# Designing a minibinder for the strands of a bacterial peptidase domain

A site built mostly from β-strands poses a particular chemical problem. Its exposed backbone amides and carbonyls are well served by water, so a binder must offer them hydrogen bonds of good geometry while also fitting around the polar and nonpolar side chains nearby. Our example is a bacterial peptidase A2 domain-containing protein, paired with a 93-residue minibinder.

Target sequence: MATYSLELAGNLLLTKAAVAGPTGVKVVKLLVDTGSSYTILPVEVLESVACSPAESRERVRVVTGSGHLVLPKVSLAWLQCLGRKLDQMVVVAYTLPVGSFADGLLGMDFLRAVNARILITEGIIELDVDSQ

Starting binder: GDEEEVVLEDEEKGIRVTLRRSDDGRVTFEATLRKPETGAEERASASVPEKDLALLMRRAMAIFRALLELFDIPDPERHEERVRRAFEEFARR

Structure prediction before any mutation:
């Protein structure tokens, strides 16, 4: 079992992730969000590693508190977060509003894939070392 | 031997970097950052044919910097310089 500390921003839980495309790697700060089905990354970061949302042919509907958005799906070379690397991970491209605490969202697609256990009061995530 | 593998360790920071030549003509970079008290770990690897060693160096340095950031390692330039020197030694054989 491995334990990863989360950054607290008020009542929000944040963690860093490495986002890789064909041309490079960028580190971003993500809000741990069990209410999001998808991991969401900013358009600018995706473009900087040559994972352009403008060239995506696949879109998804994302329901928000105020309605819904139809957003492009983007395939990464890989995403690394919480000691886990997911090759060819598909994410959703969206740039969060100005003043957001995070660059994007770490969604249930990642959290379930790594069998994450979130200990909210402790501000940690536990992972089993054998679940790769 | 020594000509086939170079290992760098920083036990205090939990950093281990390995450069290795294998019999199939490939060169492999591996990096592991680990916190023993929590079991938290970040790992990365890259492998190229020997003729592409300069490409490996560029990719490895970018990946290594990302791992240092993921673990909030202070003074990342010092760790990067150690790895760069190891690559240079590894290339000389």
């Amino acid at each position: 079992m491995a334990t990863y500390s989360l950054e607290l921003a008020g009542n929000l839980l944040l963690t860093k992730a490495a986002v890789a495309g064909p041309t490079g790697v960028k580190v971003v700060k993500l809000l741990v969000d069990t209410g999001s089905s998808y991991t969401i990354l900013p358009v600018e970061v995706l473009e900087s590693v040559a994972c352009s949302p403008a060239e995506s042919r696949e879109r998804v509907r994302v329901v928000t508190g105020s309605g819904h958005l139809v957003l492009p799906k983007v395939s990464l070379a890989w995403l690394q977060c919480l000691g886990r690397k997911l090759d060819q991970m598909v994410v959703v491209a969206y740039t969060l509003p100005v003043g957001s605490f995070a660059d994007g969202l770490l969604g249930m697609d990642f959290l379930r894939a790594v069998n994450a256990r979130i200990l909210i009061t402790e501000g940690i995530i536990e992972l089993d070392v054998d679940s790769q | 031997g020594d000509e086939e593998e170079v290992v760098l360790e920083d036990e205090e920071k939990g950093i281990r970097v390995t450069l290795r030549r294998s019999d199939d003509g490939r060169v492999t970079f591996e990096a592991t950052l680990r916190k023993p008290e929590t079991g938290a770990e970040e790992r990365a690897s890259a492998s190229v044919p020997e003729k592409d060693l300069a490409l490996l160096m560029r990719r490895a340095m970018a990946i290594f910097r990302a791992l240092l950031e993921l673990f909030d390692i202070p003074d990342p330039e010092r760790h990067e310089e150690r790895v760069r020197r190891a690559f240079e030694e590894f290339a000389r054989r």

All structures and outcomes here are predictions from models, and none has been checked at the bench.

The starting binder meets the target in two regions. In the first, the loop residue T38 shares a backbone hydrogen bond with target T3 and leads into the binder's fourth strand. There A40 rests against target Y4, while E41 and R43 make backbone hydrogen bonds to target Y4 and Q80, respectively. Between them, E42 hydrogen-bonds to target Q80 and to the backbone of target G83.

The second region is the end of the binder's helix. E69 makes a backbone hydrogen bond to target K16 and lies against target V27, L70 sits against target K16 and A17, and D72, in the following loop, forms a salt bridge with that same lysine.

Each round makes one or two swaps in the baseline, meaning the best design so far, and is judged against it. Swap positions always refer to the binder.

## The fourth strand and the facing helix

Round 1 swaps T to S at position 38 and A to Q at position 40. The pair is predicted to be strongly deleterious. In the baseline these residues hold target T3 and Y4, but the variant cannot be placed reliably on the target, so we have no new contacts to read. Serine gives up a methyl group, and glutamine puts a longer, polar chain where alanine meets tyrosine. Either could be responsible.

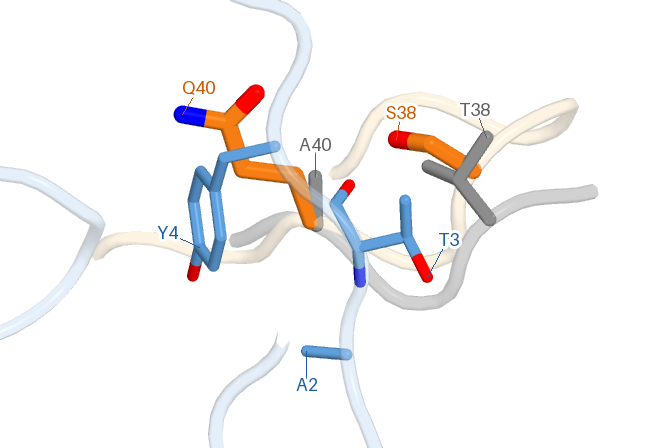
T to S at position 38 and A to Q at position 40, overlaid on the baseline pose by target A2, T3 and Y4, with old side chains gray, new ones orange and target residues blue. In every panel, a dashed line is a polar contact in that particular model; the text counts only contacts that most of the models share.

Round 2 swaps E to P at position 42, and the design is predicted to bind far worse. No dependable binding mode emerges. Proline has no side-chain group to replace glutamate's hydrogen bonds to target Q80 and G83. It also lacks a backbone NH and fits poorly within a strand, so it may disturb the neighbouring residues too.

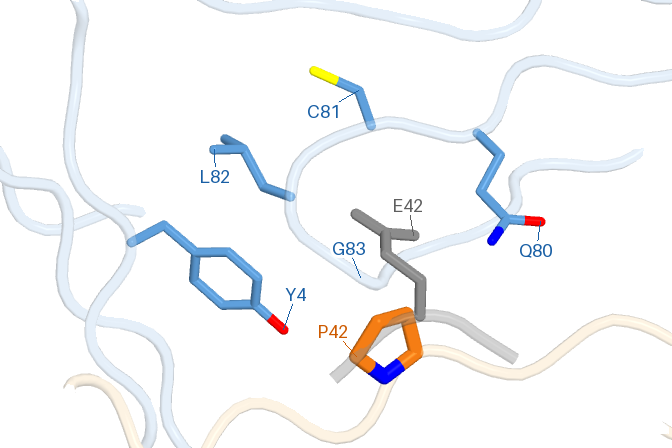
E to P at position 42, overlaid on the baseline pose by target Y4 and Q80 to G83.

Round 3 combines E to K at position 42 with A to K at position 66. The predicted effect is severely deleterious, and the binder's placement becomes uncertain. At 42, a positive hydrogen-bond donor replaces a negative acceptor, close to target R84. At 66, a long charged chain replaces a helix alanine that only grazes target A18, V25 and V27. Both are plausible liabilities, and this round cannot separate them.

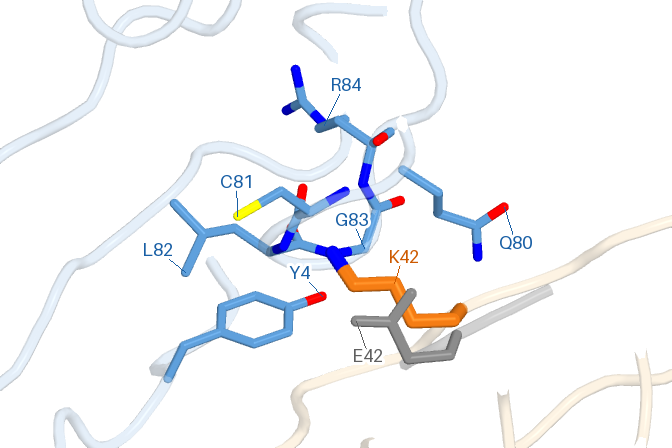
E to K at position 42, overlaid on the baseline pose by target Y4 and Q80 to R84.

In round 4, the lone swap is A to I at position 66. This design is predicted to bind much worse. Light contact with the nonpolar target residues A18, V25 and V27 might suggest a gap to fill, yet isoleucine leaves no trustworthy complex. Perhaps the helix lies too close to admit a bulky, β-branched side chain. Sparse contact need not mean spare room.

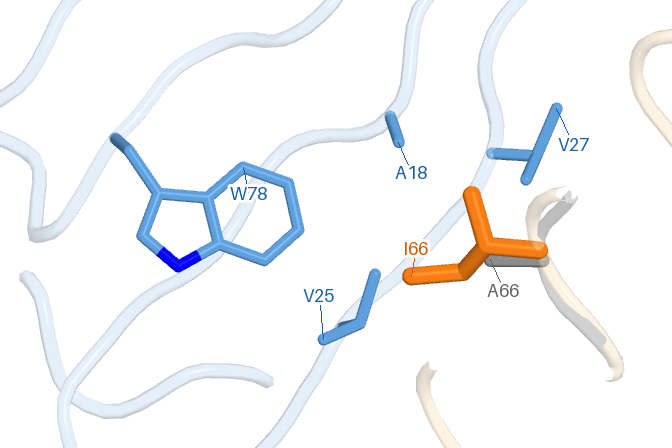
A to I at position 66, overlaid on the baseline pose by target A18, V25, V27 and W78.

Round 5 makes two swaps, E to S at position 41 and E to Q at position 42. Together they are predicted to be highly deleterious. Serine could in principle keep the backbone bond to target Y4, and glutamine could still reach target Q80 and G83, but the variant finds no clear docking arrangement. Two adjacent negative charges disappear at once, and we cannot apportion the loss from this pair.

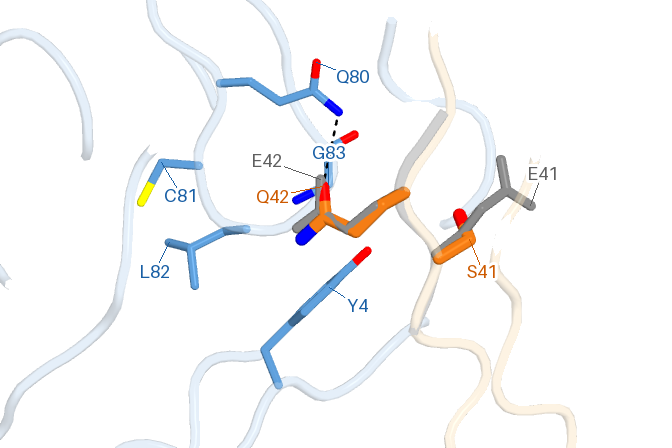
E to S at position 41 and E to Q at position 42, with target Y4 and Q80 to G83.

## The second strand

Round 6 swaps S to D at position 22, which is predicted to be neutral. This residue lies on the binder's second strand and makes no lasting contact with the target as either serine or aspartate. The added charge has no partner across the interface, which fits the result. The baseline keeps its serine.

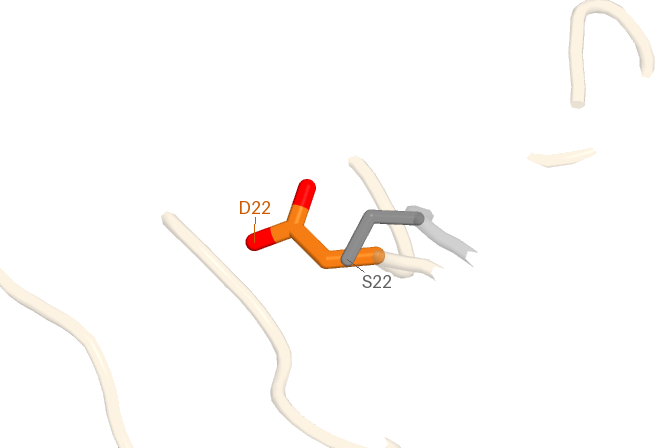
S to D at position 22, with no target residue near enough to appear.

## Around the target's Y4 and Q80

Round 7 swaps E to D at position 42. Binding is predicted to be far worse, with no credible placement on the target. Aspartate preserves the carboxylate but is one methylene shorter. The likely lesson is one of reach: the same charge is of little use if it cannot be delivered to target Q80 and the G83 backbone.

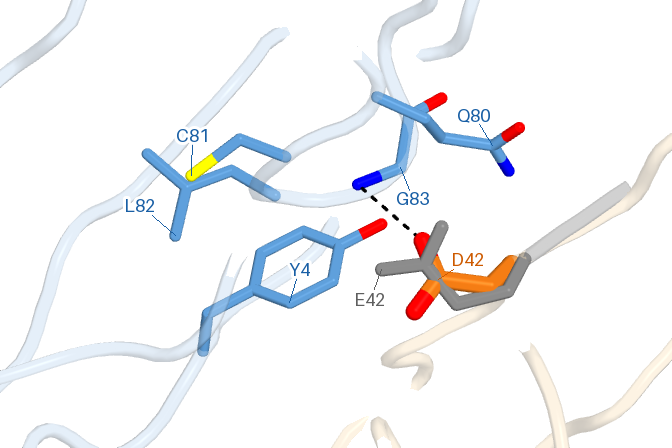
E to D at position 42, with target Y4 and Q80 to G83.

Round 8 pairs E to Q at position 41 with F to M at position 71, and the combination is predicted to be beneficial. Q41 keeps glutamate's backbone hydrogen bond to target Y4. Position 71, in the helix, has no persistent target contact before or after. The contacts therefore do not explain the gain. Removing a charge or adjusting the binder's own packing might help, but neither swap can be credited alone. Both enter the baseline.

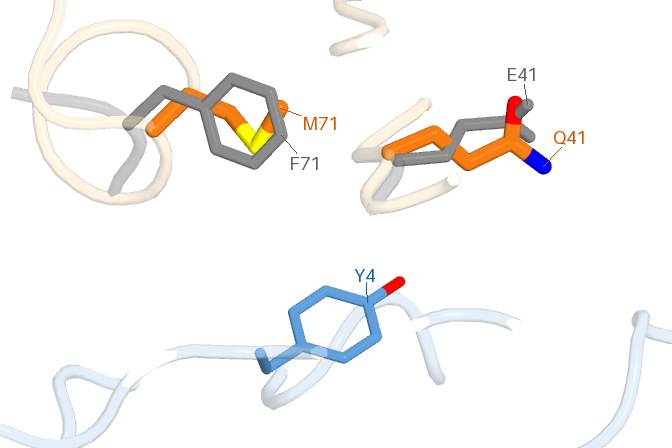
E to Q at position 41 and F to M at position 71, with target Y4.

Round 9 swaps E to H at position 42 and A to V at position 66. The variant is predicted to bind far worse, and its position on the target is unresolved. Histidine offers neither the shape nor the charge of the glutamate that bonds to target Q80 and G83. Valine, like isoleucine earlier, brings a branch into the space by target A18, V25 and V27. Either swap, or both, may account for the result.

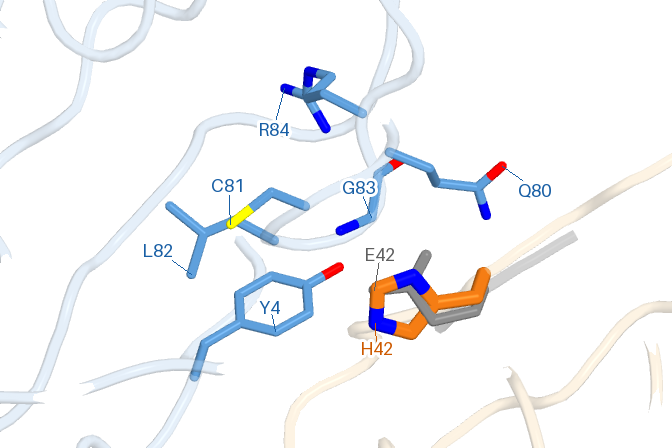
E to H at position 42, overlaid on the baseline pose by target Y4 and Q80 to R84.

Round 10 makes the single swap E to Q at position 42. It is predicted to be deleterious, though less so than the earlier variants at this position. Glutamine matches glutamate's length and retains the hydrogen bonds to target Q80 and the G83 backbone. With the same partners in place, the lost charge is the natural suspect: a carboxylate is a stronger acceptor than an amide, and target R84 is nearby. Read alongside aspartate, this suggests that position 42 needs length and negative charge together. E42 stays.

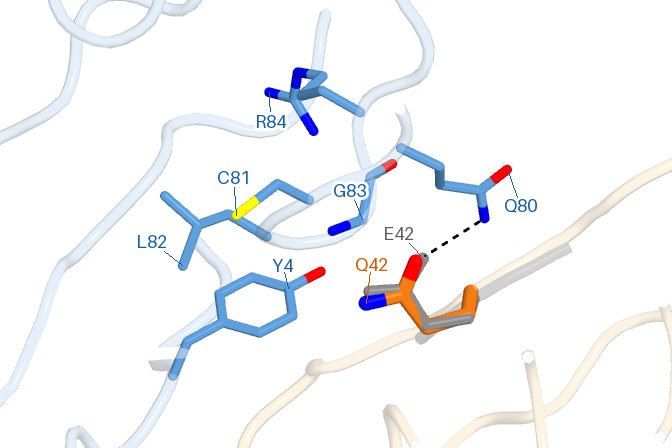
E to Q at position 42, with target Y4 and Q80 to R84.

## The helix face and the adjoining strand

Round 11 swaps A to E at position 40 and E to D at position 69, with a strongly deleterious predicted effect. The variant has no well-defined complex. Glutamate puts a charge where alanine lies against target Y4. Aspartate could still make the backbone bond to target K16, but it has less carbon chain to lay against target V27 and is less suited to a helix. The two effects remain entangled.

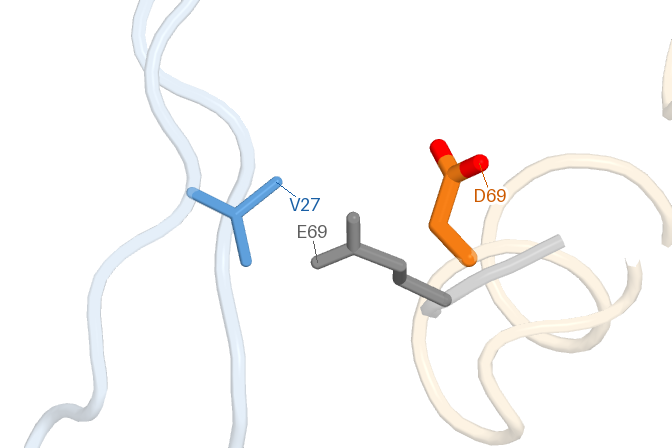
E to D at position 69, with target V27.

Round 12 swaps I to R at position 63, and the design is predicted to bind better. Isoleucine only brushes target V25, whereas arginine extends from the helix to lie against target W78 and hydrogen-bond to target Q80. Arginine suits such a pair, since its long chain and flat, charged end can cover an aromatic ring while donating hydrogen bonds.

New contacts also appear elsewhere: binder T38 gains a hydrogen bond to the backbone of target T3, and binder L70 now touches target Q80. The whole binder may be seated more snugly. R63 joins Q41 and M71 in the baseline.

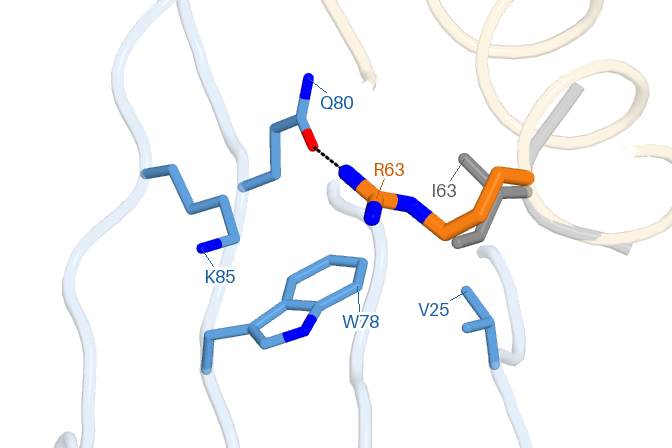
I to R at position 63, with target V25, W78, Q80 and K85.

Round 13 combines R to M at position 63 with A to G at position 66. This design is predicted to bind much worse, and it cannot be positioned with any certainty. Methionine might still reach target W78 but cannot donate arginine's hydrogen bond to target Q80. Glycine removes the methyl group facing target A18, V25 and V27 and tends to loosen a helix. We cannot tell how much each costs.

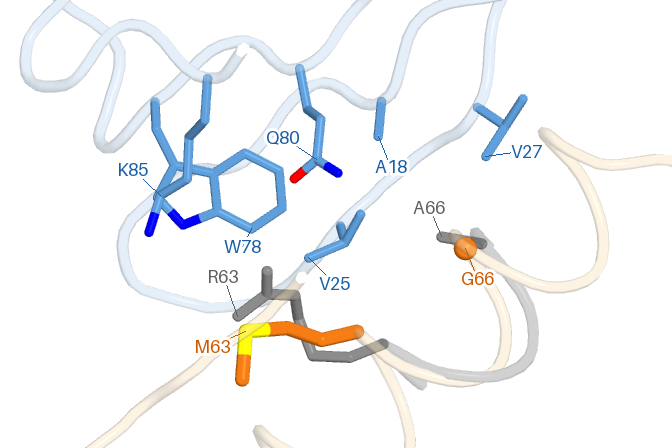
R to M at position 63 and A to G at position 66, with target A18, V25, V27, W78, Q80 and K85.

In round 14, R to T at position 43 is predicted to leave binding about unchanged. Threonine makes the same backbone hydrogen bond to target Q80 as arginine. A main-chain contact can survive a large change in side chain, and threonine is comfortable in strands. With nothing gained, the baseline retains R43.

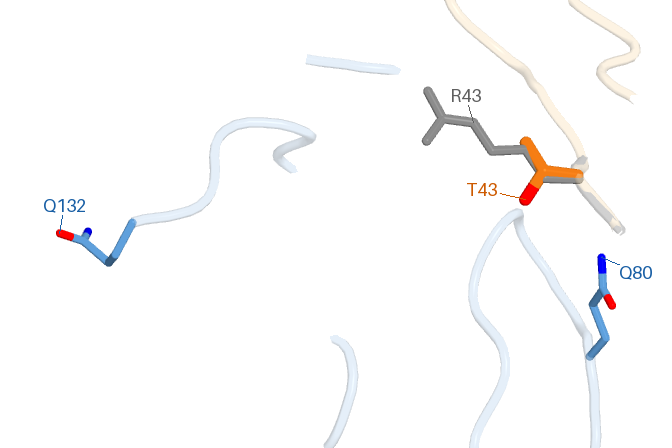
R to T at position 43, with target Q80 and Q132.

Round 15 swaps R to K at position 43 and L to A at position 70. The prediction is sharply deleterious, with no convincing bound arrangement. Lysine should be able to keep the backbone bond to target Q80, while alanine removes most of the side chain that meets target K16, A17 and Q80. Since 43 tolerates threonine, suspicion leans toward position 70, although this pair does not prove it.

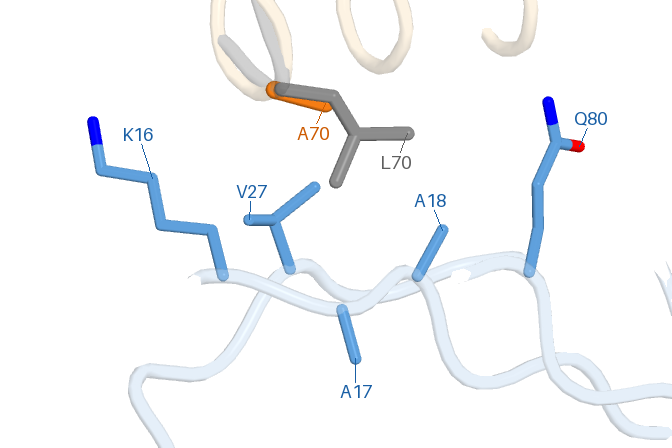
L to A at position 70, overlaid on the baseline pose by target K16, A17, A18, V27 and Q80.

Round 16 swaps L to N at position 70, and binding is predicted to be far worse. Leucine's fit against target K16, A17 and Q80 gives way to an uncertain placement. Asparagine is roughly similar in shape but polar. Even lysine and glutamine have nonpolar stems, and covering these with an amide probably sheds water without adequate compensation.

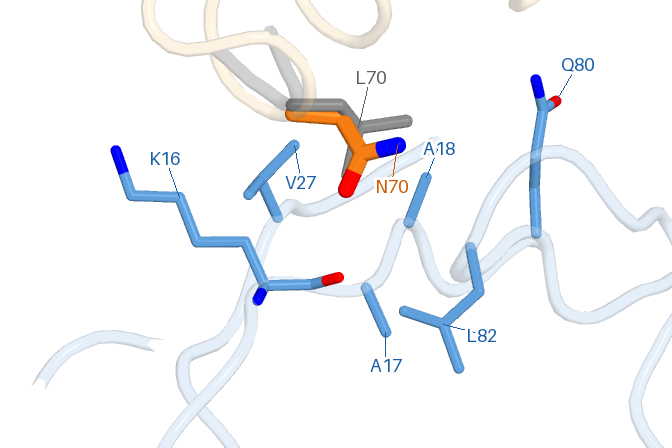
L to N at position 70, overlaid on the baseline pose by target K16, A17, A18, V27, Q80 and L82.

Round 17 swaps L to F at position 70. This is predicted to be heavily deleterious, again without a reliable complex. Phenylalanine is nonpolar, but its rigid ring may not fit where leucine nestles among target K16, A17 and Q80. The variants at this position together suggest that size and shape matter as well as hydrophobicity.

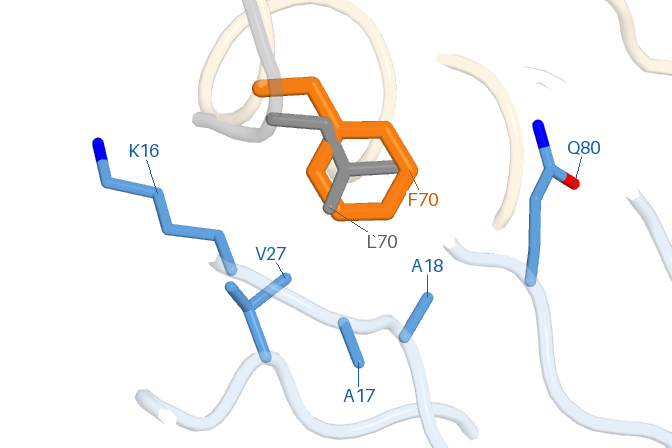
L to F at position 70, with target K16, A17, A18, V27 and Q80.

## The target's N-terminal strand

Round 18 swaps A to M at position 40 and Q to N at position 41, and the design is predicted to bind far worse. Locally, little seems altered: M40 still rests against target Y4, and N41 keeps the backbone bond to it. However, binder T38 loses both its hydrogen bonding and its close fit with target T3. A bulkier residue at 40 may lever the loop away, or asparagine may alter the strand. A swap's cost can appear at a residue that was never changed.

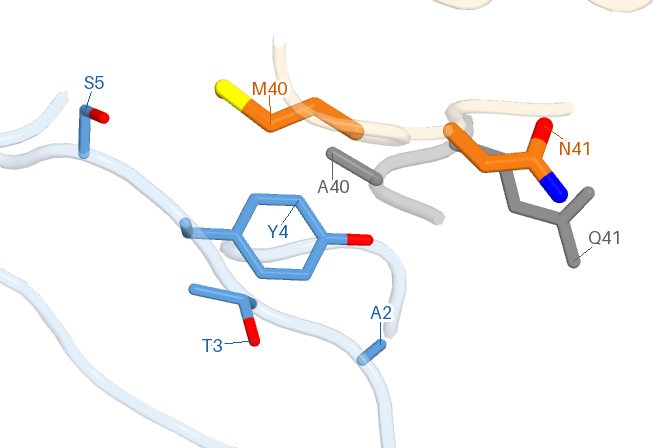
A to M at position 40 and Q to N at position 41, with target A2, T3, Y4 and S5.

## What the target wants from a binder

The best design overall comes from round 12. It carries E to Q at position 41, I to R at position 63 and F to M at position 71, and is predicted to bind far better than the starting binder, with a confidently modelled interface.

Final binder: GDEEEVVLEDEEKGIRVTLRRSDDGRVTFEATLRKPETGAQERASASVPEKDLALLMRRAMARFRALLELMDIPDPERHEERVRRAFEEFARR

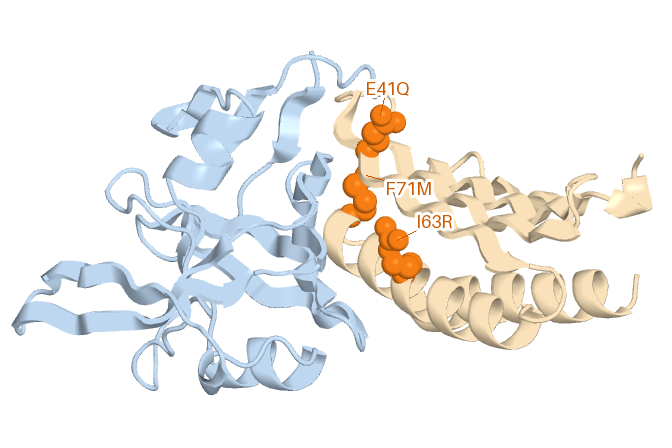
The final complex, with the target pale blue, the binder pale orange and side chains that differ from the start shown as orange spheres.

Along the binder's loop and fourth strand, the predictions favor preserving the hydrogen bonds from T38 to target T3 and the backbone bonds from positions 41 and 43 to target Y4 and Q80. Position 43 accepts arginine or threonine. Q41 with M71 and a small A40 are favored, though the evidence for these comes only from paired swaps. Position 42 calls for glutamate, whose reach and charge suit target Q80 and, in the final model, the backbone of target L82 and G83.

On the helix, the predictions favor arginine at 63 to engage target W78 and Q80, alanine at 66, and leucine at 70 against target K16, A17 and Q80. E69, by target K16 and V27, and the salt bridge from D72 to target K16 complete the modelled interface, although neither is tested alone.

The predictions argue against shortening or neutralizing E42, putting proline in its place, adding bulk at 66, and replacing L70 with a polar or aromatic residue. They also counsel caution with any change near position 40 that could pull T38 away from target T3.